The target is the heterocyst frequency control protein PatD, from Cyanophyceae.

Target sequence: MNFSAYQQLKIDLQTLATDLTPLQQESGALVRQGQGFLSFWETQLAPLTGEQLPEKIYSAWRSLHTELYRGLRLLNTDLIFLQGSRSPNTQSQKQQQIQARLAQLDQYCTEIIKLGDRLTPEA

Starting antibody Fv, with VH and VL each numbered sequentially: VH: EVQLVQSGAEVKKPGSSVKVSCKASGGSIDDGGISWVRQAPGQGLEWMGGIIPVLEKINYAQKFQGRVTITADESTSTAYMELSSLRSEDTAVYYCARDEGFLSFGADSWGQGTLVTVSS VL: NFMLTQPHSVSESPGKTVTISCTRSSGSIIINYAYWYQQRPGSAPTTVIYRLDERPSGVPDRFSGSIDSSSNSASLTISGLKTEDEADYYCQSPEITKWVSVFGGGTKLTVL

Structure prediction before any mutation:
Amino acid sequence: MNFSAYQQLKIDLQTLATDLTPLQQESGALVRQGQGFLSFWETQLAPLTGEQLPEKIYSAWRSLHTELYRGLRLLNTDLIFLQGSRSPNTQSQKQQQIQARLAQLDQYCTEIIKLGDRLTPEA
Amino acid sequence: EVQLVQSGAEVKKPGSSVKVSCKASGGSIDDGGISWVRQAPGQGLEWMGGIIPVLEKINYAQKFQGRVTITADESTSTAYMELSSLRSEDTAVYYCARDEGFLSFGADSWGQGTLVTVSS
Amino acid sequence: NFMLTQPHSVSESPGKTVTISCTRSSGSIIINYAYWYQQRPGSAPTTVIYRLDERPSGVPDRFSGSIDSSSNSASLTISGLKTEDEADYYCQSPEITKWVSVFGGGTKLTVL
């Protein structure tokens, strides 16, 4: 099973976390970021079934993988909301929520990558 | 359906330690996370710490750092919580709780509780 | 870290609806989730809402969970109150990236 897609997703999540404020100043940029994450999921991660994983690892992987998708969908909704928000208090609250979600999704990627490292010992 | 069965009530002297067990039946102890939660008489629920064996993750509430040790034995499907340097205020019912997810220390099932009484 | 604040007690008549709030002092409750537990006197807690709004098998659909992101709070709503619903109710919310969790102080529900 290809775990490199989780590494790429982790990089992209970290990039958005760094660039959130500059992108908020750019028309439509946050909306495009959300769409990009969902497109990446559909092409690179949704096809992964985990059927080759050992039973104990499969359960952990499936849980993390499922929550990662749910989190990306919620991130997309949050980015759309922030892009259209006009109140400074609402923008600040949503920015903090987005940063927390990015950190959570980064952590899910980290745990999945660690599970993968246990499956491929070097010969 | 996973059931959590805890060890029996204990009476301890101040300064000693107690080790409470939590056996999972109908599943494995490492099919999720196990939390330890206590409830002093007339008080609310208090999270002490937890373990997620597959992720090699163990953590404790700051209040219990240095006094609590949480372990799991996969071969017997049993989790343990040991609390040292007991004081009278450690008198409480101690619960184990299981979360089938690997993301947090919530609970979808609970053990029956273990009363620990600390008295001189 | 953070605190979860619940009302100390609530009461309502049979057949009516009650809502119990749980407000998180810092960090997002919707991102970290919220859980609701029922505890009858002398018994272990049981889970009535798992992660935000999921009901475990056997929990009646008159129990529902919701989130208000703007107030950073979760709510447990119990409609069609029955006398058997009289219990203590606890919310719980973790801080997922730090691998810790916190309980609210609990709410005593009295059904008159």

All structures and binding effects here are computed predictions, not experimental measurements.

## Step 1: VH Glu56 to Tyr

VH Glu56, in CDR-H2, forms a salt bridge with PatD's Arg118. The Tyr variant, modelled in complex with the target, is seemingly a much weaker binder than its parent, the best design so far. It has no reliable pose to inspect, but the lost charge or the bulky ring could be responsible.

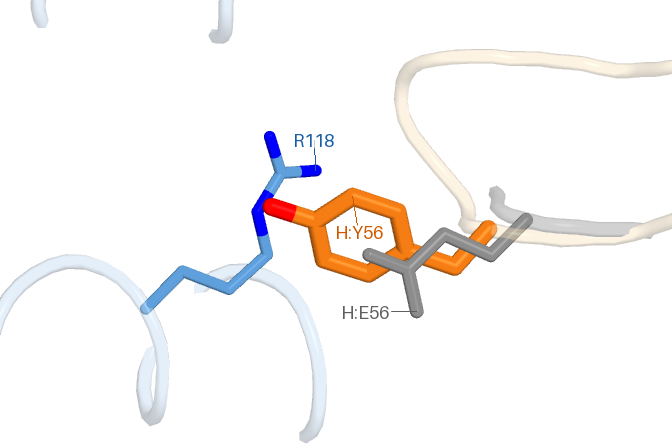
VH Glu56 to Tyr beside target Arg118, with the old side chain gray, the new one orange and the target blue. Here and below, any dashes link polar atoms that lie close in one sampled model; some don't hold up in repeat predictions, and the text doesn't count them.

## Step 2: VL Ile31 to Lys

In CDR-L1, VL Ile31 rests against target Ala100, Arg101 and Gln104, with a backbone hydrogen bond to Gln104. Following the swap to Lys, predicted binding is sharply reduced. The new contacts are uncertain, though a positive charge beside target Arg101 is probably a poor substitute for a compact hydrophobic group.

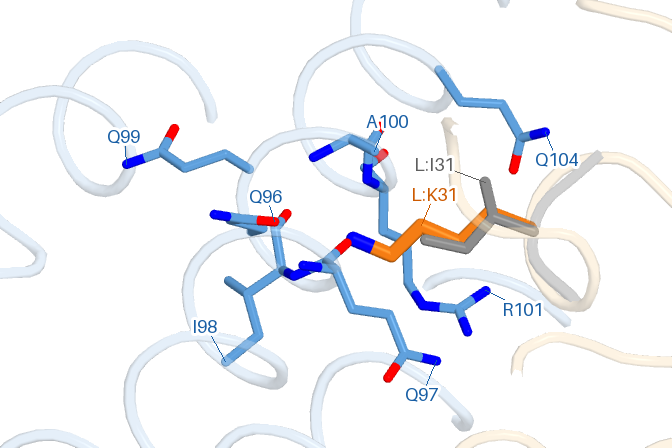
VL Ile31 to Lys, laid onto the parent's pose, near target Ala100, Arg101 and Gln104.

## Step 3: VH Asp99 to Asn

VH Asp99 sits in CDR-H3 and makes no consistent contact with PatD. The Asn variant is predicted to bind better than the parent, and takes its place.

Asn makes no consistent contact either, and elsewhere VH Asp30 loses a salt bridge with target Lys56. The contacts don't explain the gain, although removing a charge might help the loop settle.

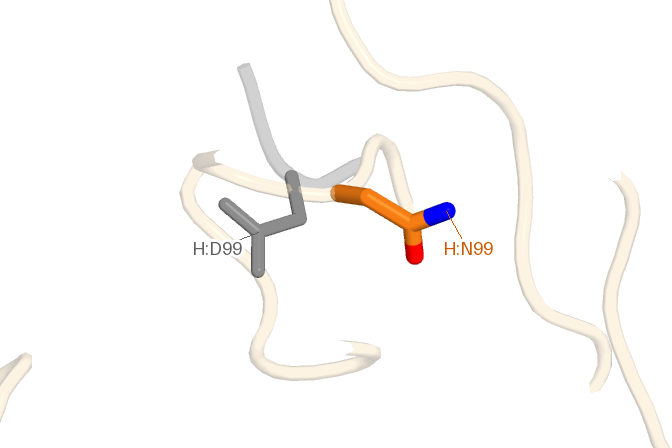
VH Asp99 to Asn, with no target residue close enough to draw.

## Step 4: VH Pro53 to Thr

VH Pro53, in CDR-H2, also has no steady contact with the target. Modelled with PatD, the Thr variant appears to be a far weaker binder, so Pro stays. Thr gains no contact, which suggests an indirect effect: proline restricts the backbone and may hold the neighbouring loop residues in position.

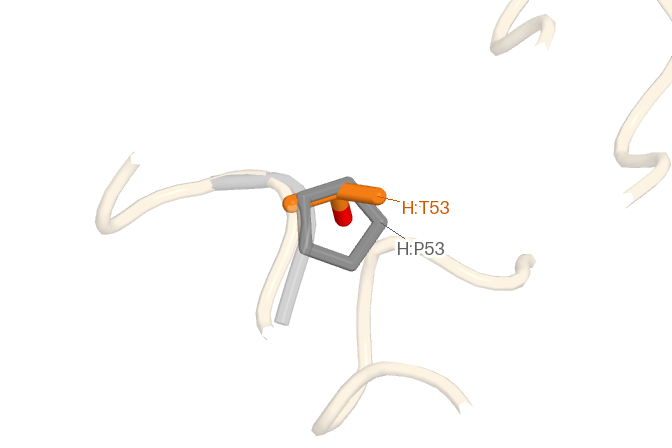
VH Pro53 to Thr, with no target residue near enough to show.

## Step 5: VL Arg51 to His

VL Arg51, in CDR-L2, forms a salt bridge with target Glu67 in the starting design but only grazes it in the current parent. After the swap to His, predicted binding drops steeply, and no dependable pose emerges. His is shorter and mostly uncharged, so it may give up an attraction to Glu67 that matters even without close contact.

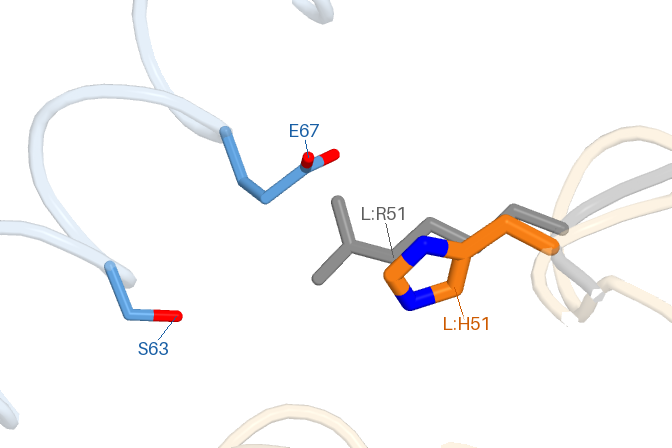
VL Arg51 to His, with target Ser63 and Glu67.

## Step 6: VH Leu55 to Asn

VH Leu55, in CDR-H2, lies against target Leu115. The Asn variant is expected to be a far worse binder than the parent. Its placement is unresolved, but a polar amide is likely a poor replacement in a hydrophobic contact between two leucines.

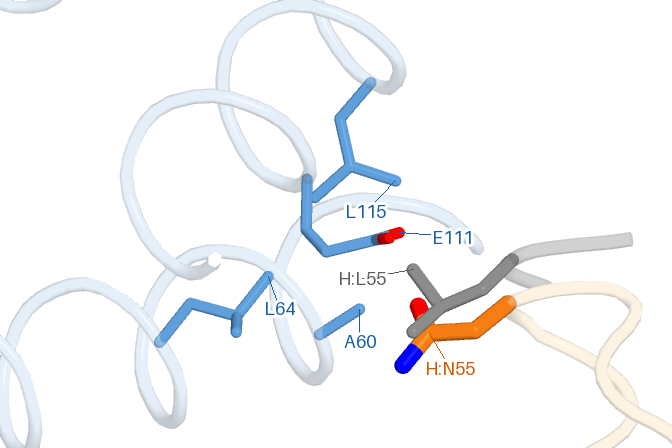
VH Leu55 to Asn among target Ala60, Leu64, Glu111 and Leu115.

## Step 7: VL Ile31 to Tyr

In this parent, VL Ile31 touches target Gln97, Ala100, Arg101 and Gln104 and keeps its backbone hydrogen bond to Gln104. In the modelled complex, the Tyr variant looks like a much weaker binder.

Tyr retains most of those contacts and adds a hydrogen bond to the backbone of Gln97, but no longer packs against Gln104. Since Lys also fares badly, the site may prefer a compact, nonpolar side chain. An extra hydrogen bond need not make up for a poorer fit.

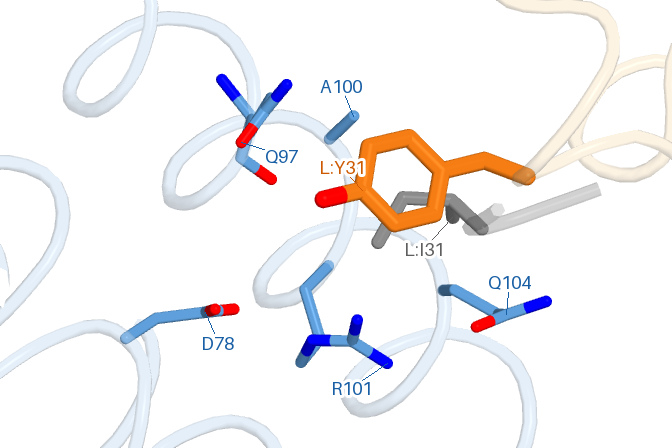
VL Ile31 to Tyr, with target Gln97, Ala100, Arg101 and Gln104.

## Step 8: VL Arg51 to Thr

VL Arg51, still just brushing target Glu67, now becomes a small, neutral Thr. Following this swap, computed binding is greatly reduced, and the pose is uncertain. Thr and His both lack the reach and dependable positive charge of Arg, so either property may be what this position needs.

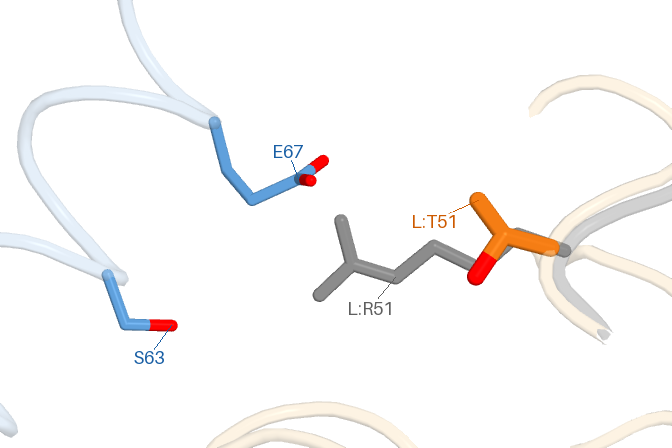
VL Arg51 to Thr, laid onto the parent's pose, near target Ser63 and Glu67.

## Step 9: VH Val54 to Asp

VH Val54, in CDR-H2, makes a backbone hydrogen bond to target Arg118. Against PatD, the Asp variant is predicted to bind far worse than the parent.

No trustworthy pose is available. An acid might seem well suited to the nearby target Lys56 and Arg118, but Ala60 is close too, and partly burying a charge there could cost more than any attraction repays.

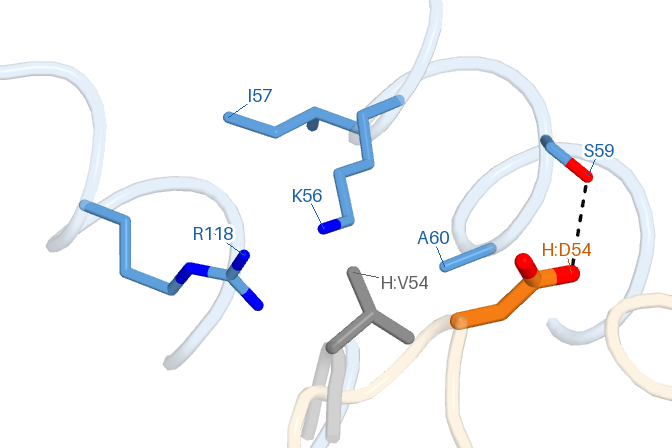
VH Val54 to Asp, with target Lys56, Ala60 and Arg118.

## Step 10: VL Leu52 to Tyr

VL Leu52, in CDR-L2, has no lasting contact with PatD. The Tyr variant, modelled with the target, seems about the same as a binder, and the parent is kept. The ring only skims target Arg70, probably too lightly to matter.

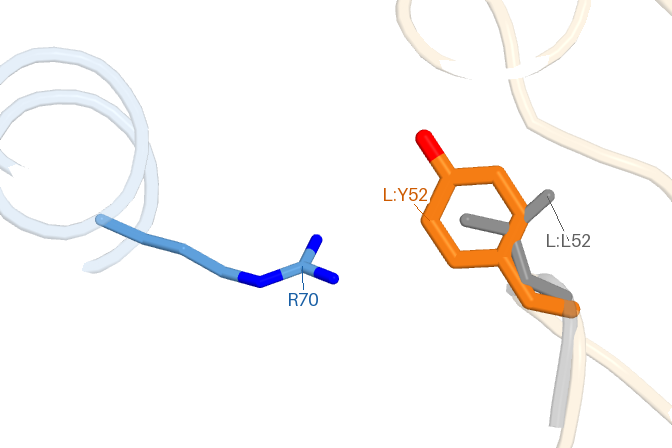
VL Leu52 to Tyr beside target Arg70.

## Step 11: VH Phe102 to Leu

VH Phe102, in CDR-H3, covers target Ser59, Ala60 and Ser63. With Leu in its place, predicted binding is reduced. Leu keeps Ala60 and Ser63 and reaches target Leu64, but loses Ser59. These small residues leave a shallow patch on the helix, which a broad, flat ring probably covers better than a branched chain.

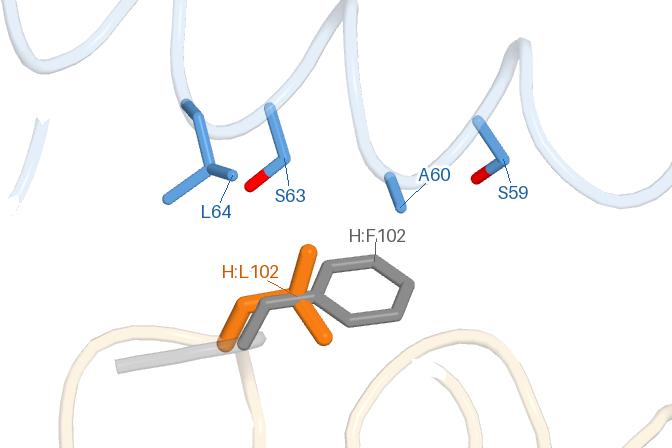
VH Phe102 to Leu, with target Ser59, Ala60, Ser63 and Leu64.

## Step 12: VH Phe102 to Ser

This swap removes the VH Phe102 ring from target Ser59, Ala60 and Ser63 and leaves a small hydroxyl. The Ser variant is predicted to be a much worse binder than the parent, and it has no clear pose. The order of Phe, then Leu, then Ser suggests that the position depends on hydrophobic surface area.

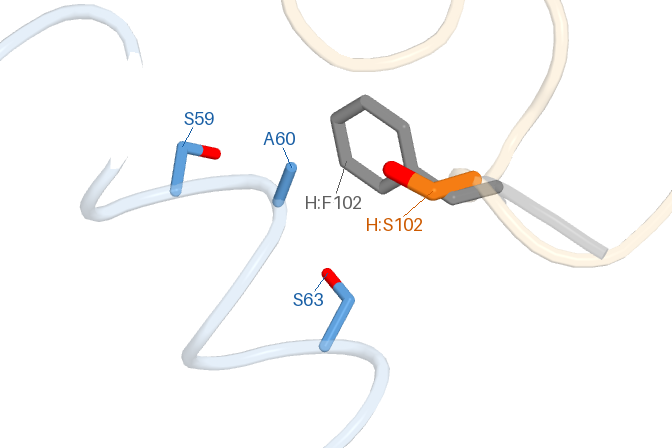
VH Phe102 to Ser, with target Ser59, Ala60 and Ser63.

## Step 13: VL Ser28 to Phe

VL Ser28, in CDR-L1, makes no regular contact with the target. The Phe variant, modelled in complex with PatD, is seemingly a stronger binder and becomes the parent, carrying VH Asn99 with it.

The ring settles against target Gln96, Gln97 and Ala100. It likely helps by extending the interface along the helix that VL Ile31 already touches, covering surface that Ser is too short to reach.

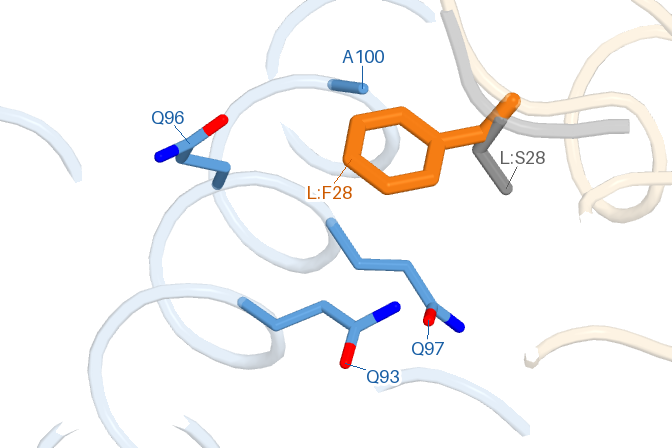
VL Ser28 to Phe, with target Gln93, Gln96, Gln97 and Ala100.

## Step 14: VH Leu103 to Pro

VH Leu103, in CDR-H3, nestles against target Leu64, Glu67 and Tyr108. Following the swap to Pro, predicted binding falls, so Leu stays.

Pro touches Leu64 and Tyr108 but not Glu67. VH Phe102 also loses contact with target Ser59, and VL Ile96 loses its backbone hydrogen bond to target Gln107. Proline's short, rigid ring may reshape the loop and shift the antibody.

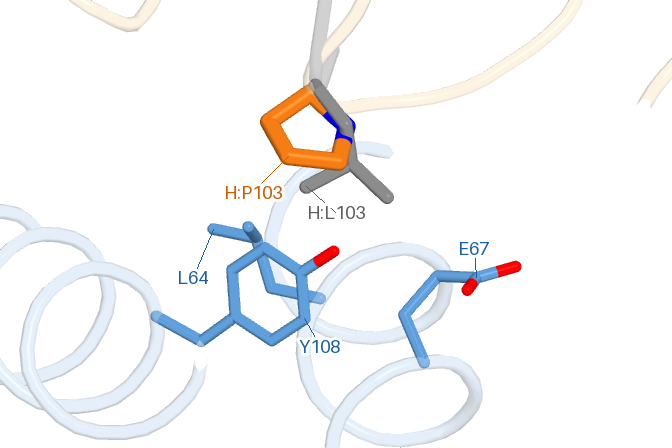
VH Leu103 to Pro, with target Leu64, Glu67 and Tyr108.

## Step 15: VH Leu103 to Tyr

The same VH Leu103, against target Leu64, Glu67 and Tyr108, now becomes Tyr. This variant is expected to bind PatD better than the parent, and the swap is kept.

Tyr holds Glu67 and Tyr108 while letting go of Leu64. VH Phe102 gains a backbone hydrogen bond to target Ser63, VL Ile96 now leans on target Gln104, and VL Tyr33 on Glu67. VH Glu56, however, loses its packing and salt bridge with target Arg118. The larger ring may seat the antibody a little differently, with the gains outweighing the losses.

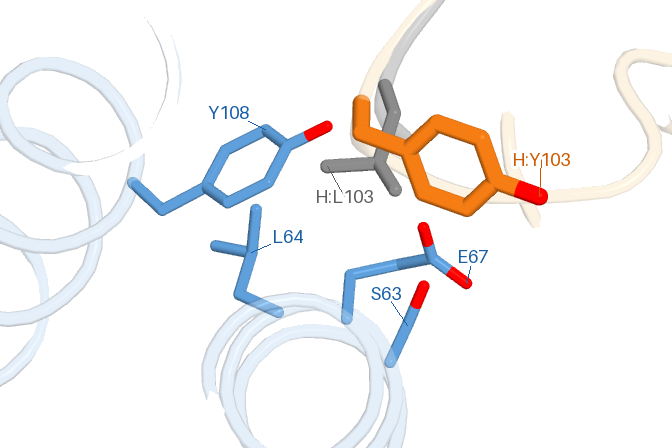
VH Leu103 to Tyr, with target Ser63, Leu64, Glu67 and Tyr108.

## What PatD wants from a binder

The best design combines VH Asp99 to Asn, VL Ser28 to Phe and VH Leu103 to Tyr. It is predicted to bind far better than the starting antibody, with a confidently modelled interface.

Final sequence: VH: EVQLVQSGAEVKKPGSSVKVSCKASGGSIDDGGISWVRQAPGQGLEWMGGIIPVLEKINYAQKFQGRVTITADESTSTAYMELSSLRSEDTAVYYCARNEGFYSFGADSWGQGTLVTVSS VL: NFMLTQPHSVSESPGKTVTISCTRSSGFIIINYAYWYQQRPGSAPTTVIYRLDERPSGVPDRFSGSIDSSSNSASLTISGLKTEDEADYYCQSPEITKWVSVFGGGTKLTVL

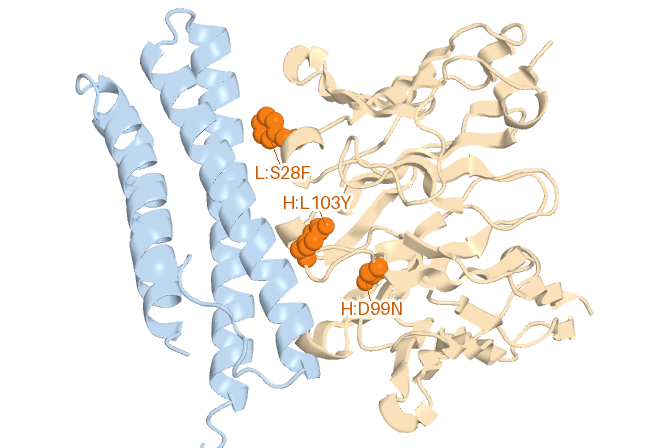
The final complex, with PatD pale blue, the antibody pale orange and the side chains that differ from the start as orange spheres.

The predictions favor aromatic rings laid against PatD's helices: VH Phe102 over target Ser59, Ala60 and Ser63, VH Tyr103 against target Glu67 and Tyr108, and VL Phe28 on target Gln96, Gln97 and Ala100. Beside these, they favor keeping compact hydrophobic residues at VH Val54, VH Leu55 and VL Ile31. VL Tyr33, Ile96, Thr97 and Trp99 also line the modelled interface, though no step tests them.

Among charged residues, VL Arg51 near target Glu67 is preferred to His or Thr. VH Glu56 is preferred to Tyr, although the best design does without its salt bridge. Two untested salt bridges join VH Lys57 to target Glu111 and VH Glu74 to target Lys56. Away from direct contact, the predictions favor VH Pro53 and VH Asn99, possibly for their effect on loop shape.

The swaps to avoid, on these predictions, put polar or charged groups at the hydrophobic contacts, shrink VH Phe102 or place proline at VH position 103. Rings are not favored everywhere, either: Tyr adds little at VL position 52 and is costly at VL position 31.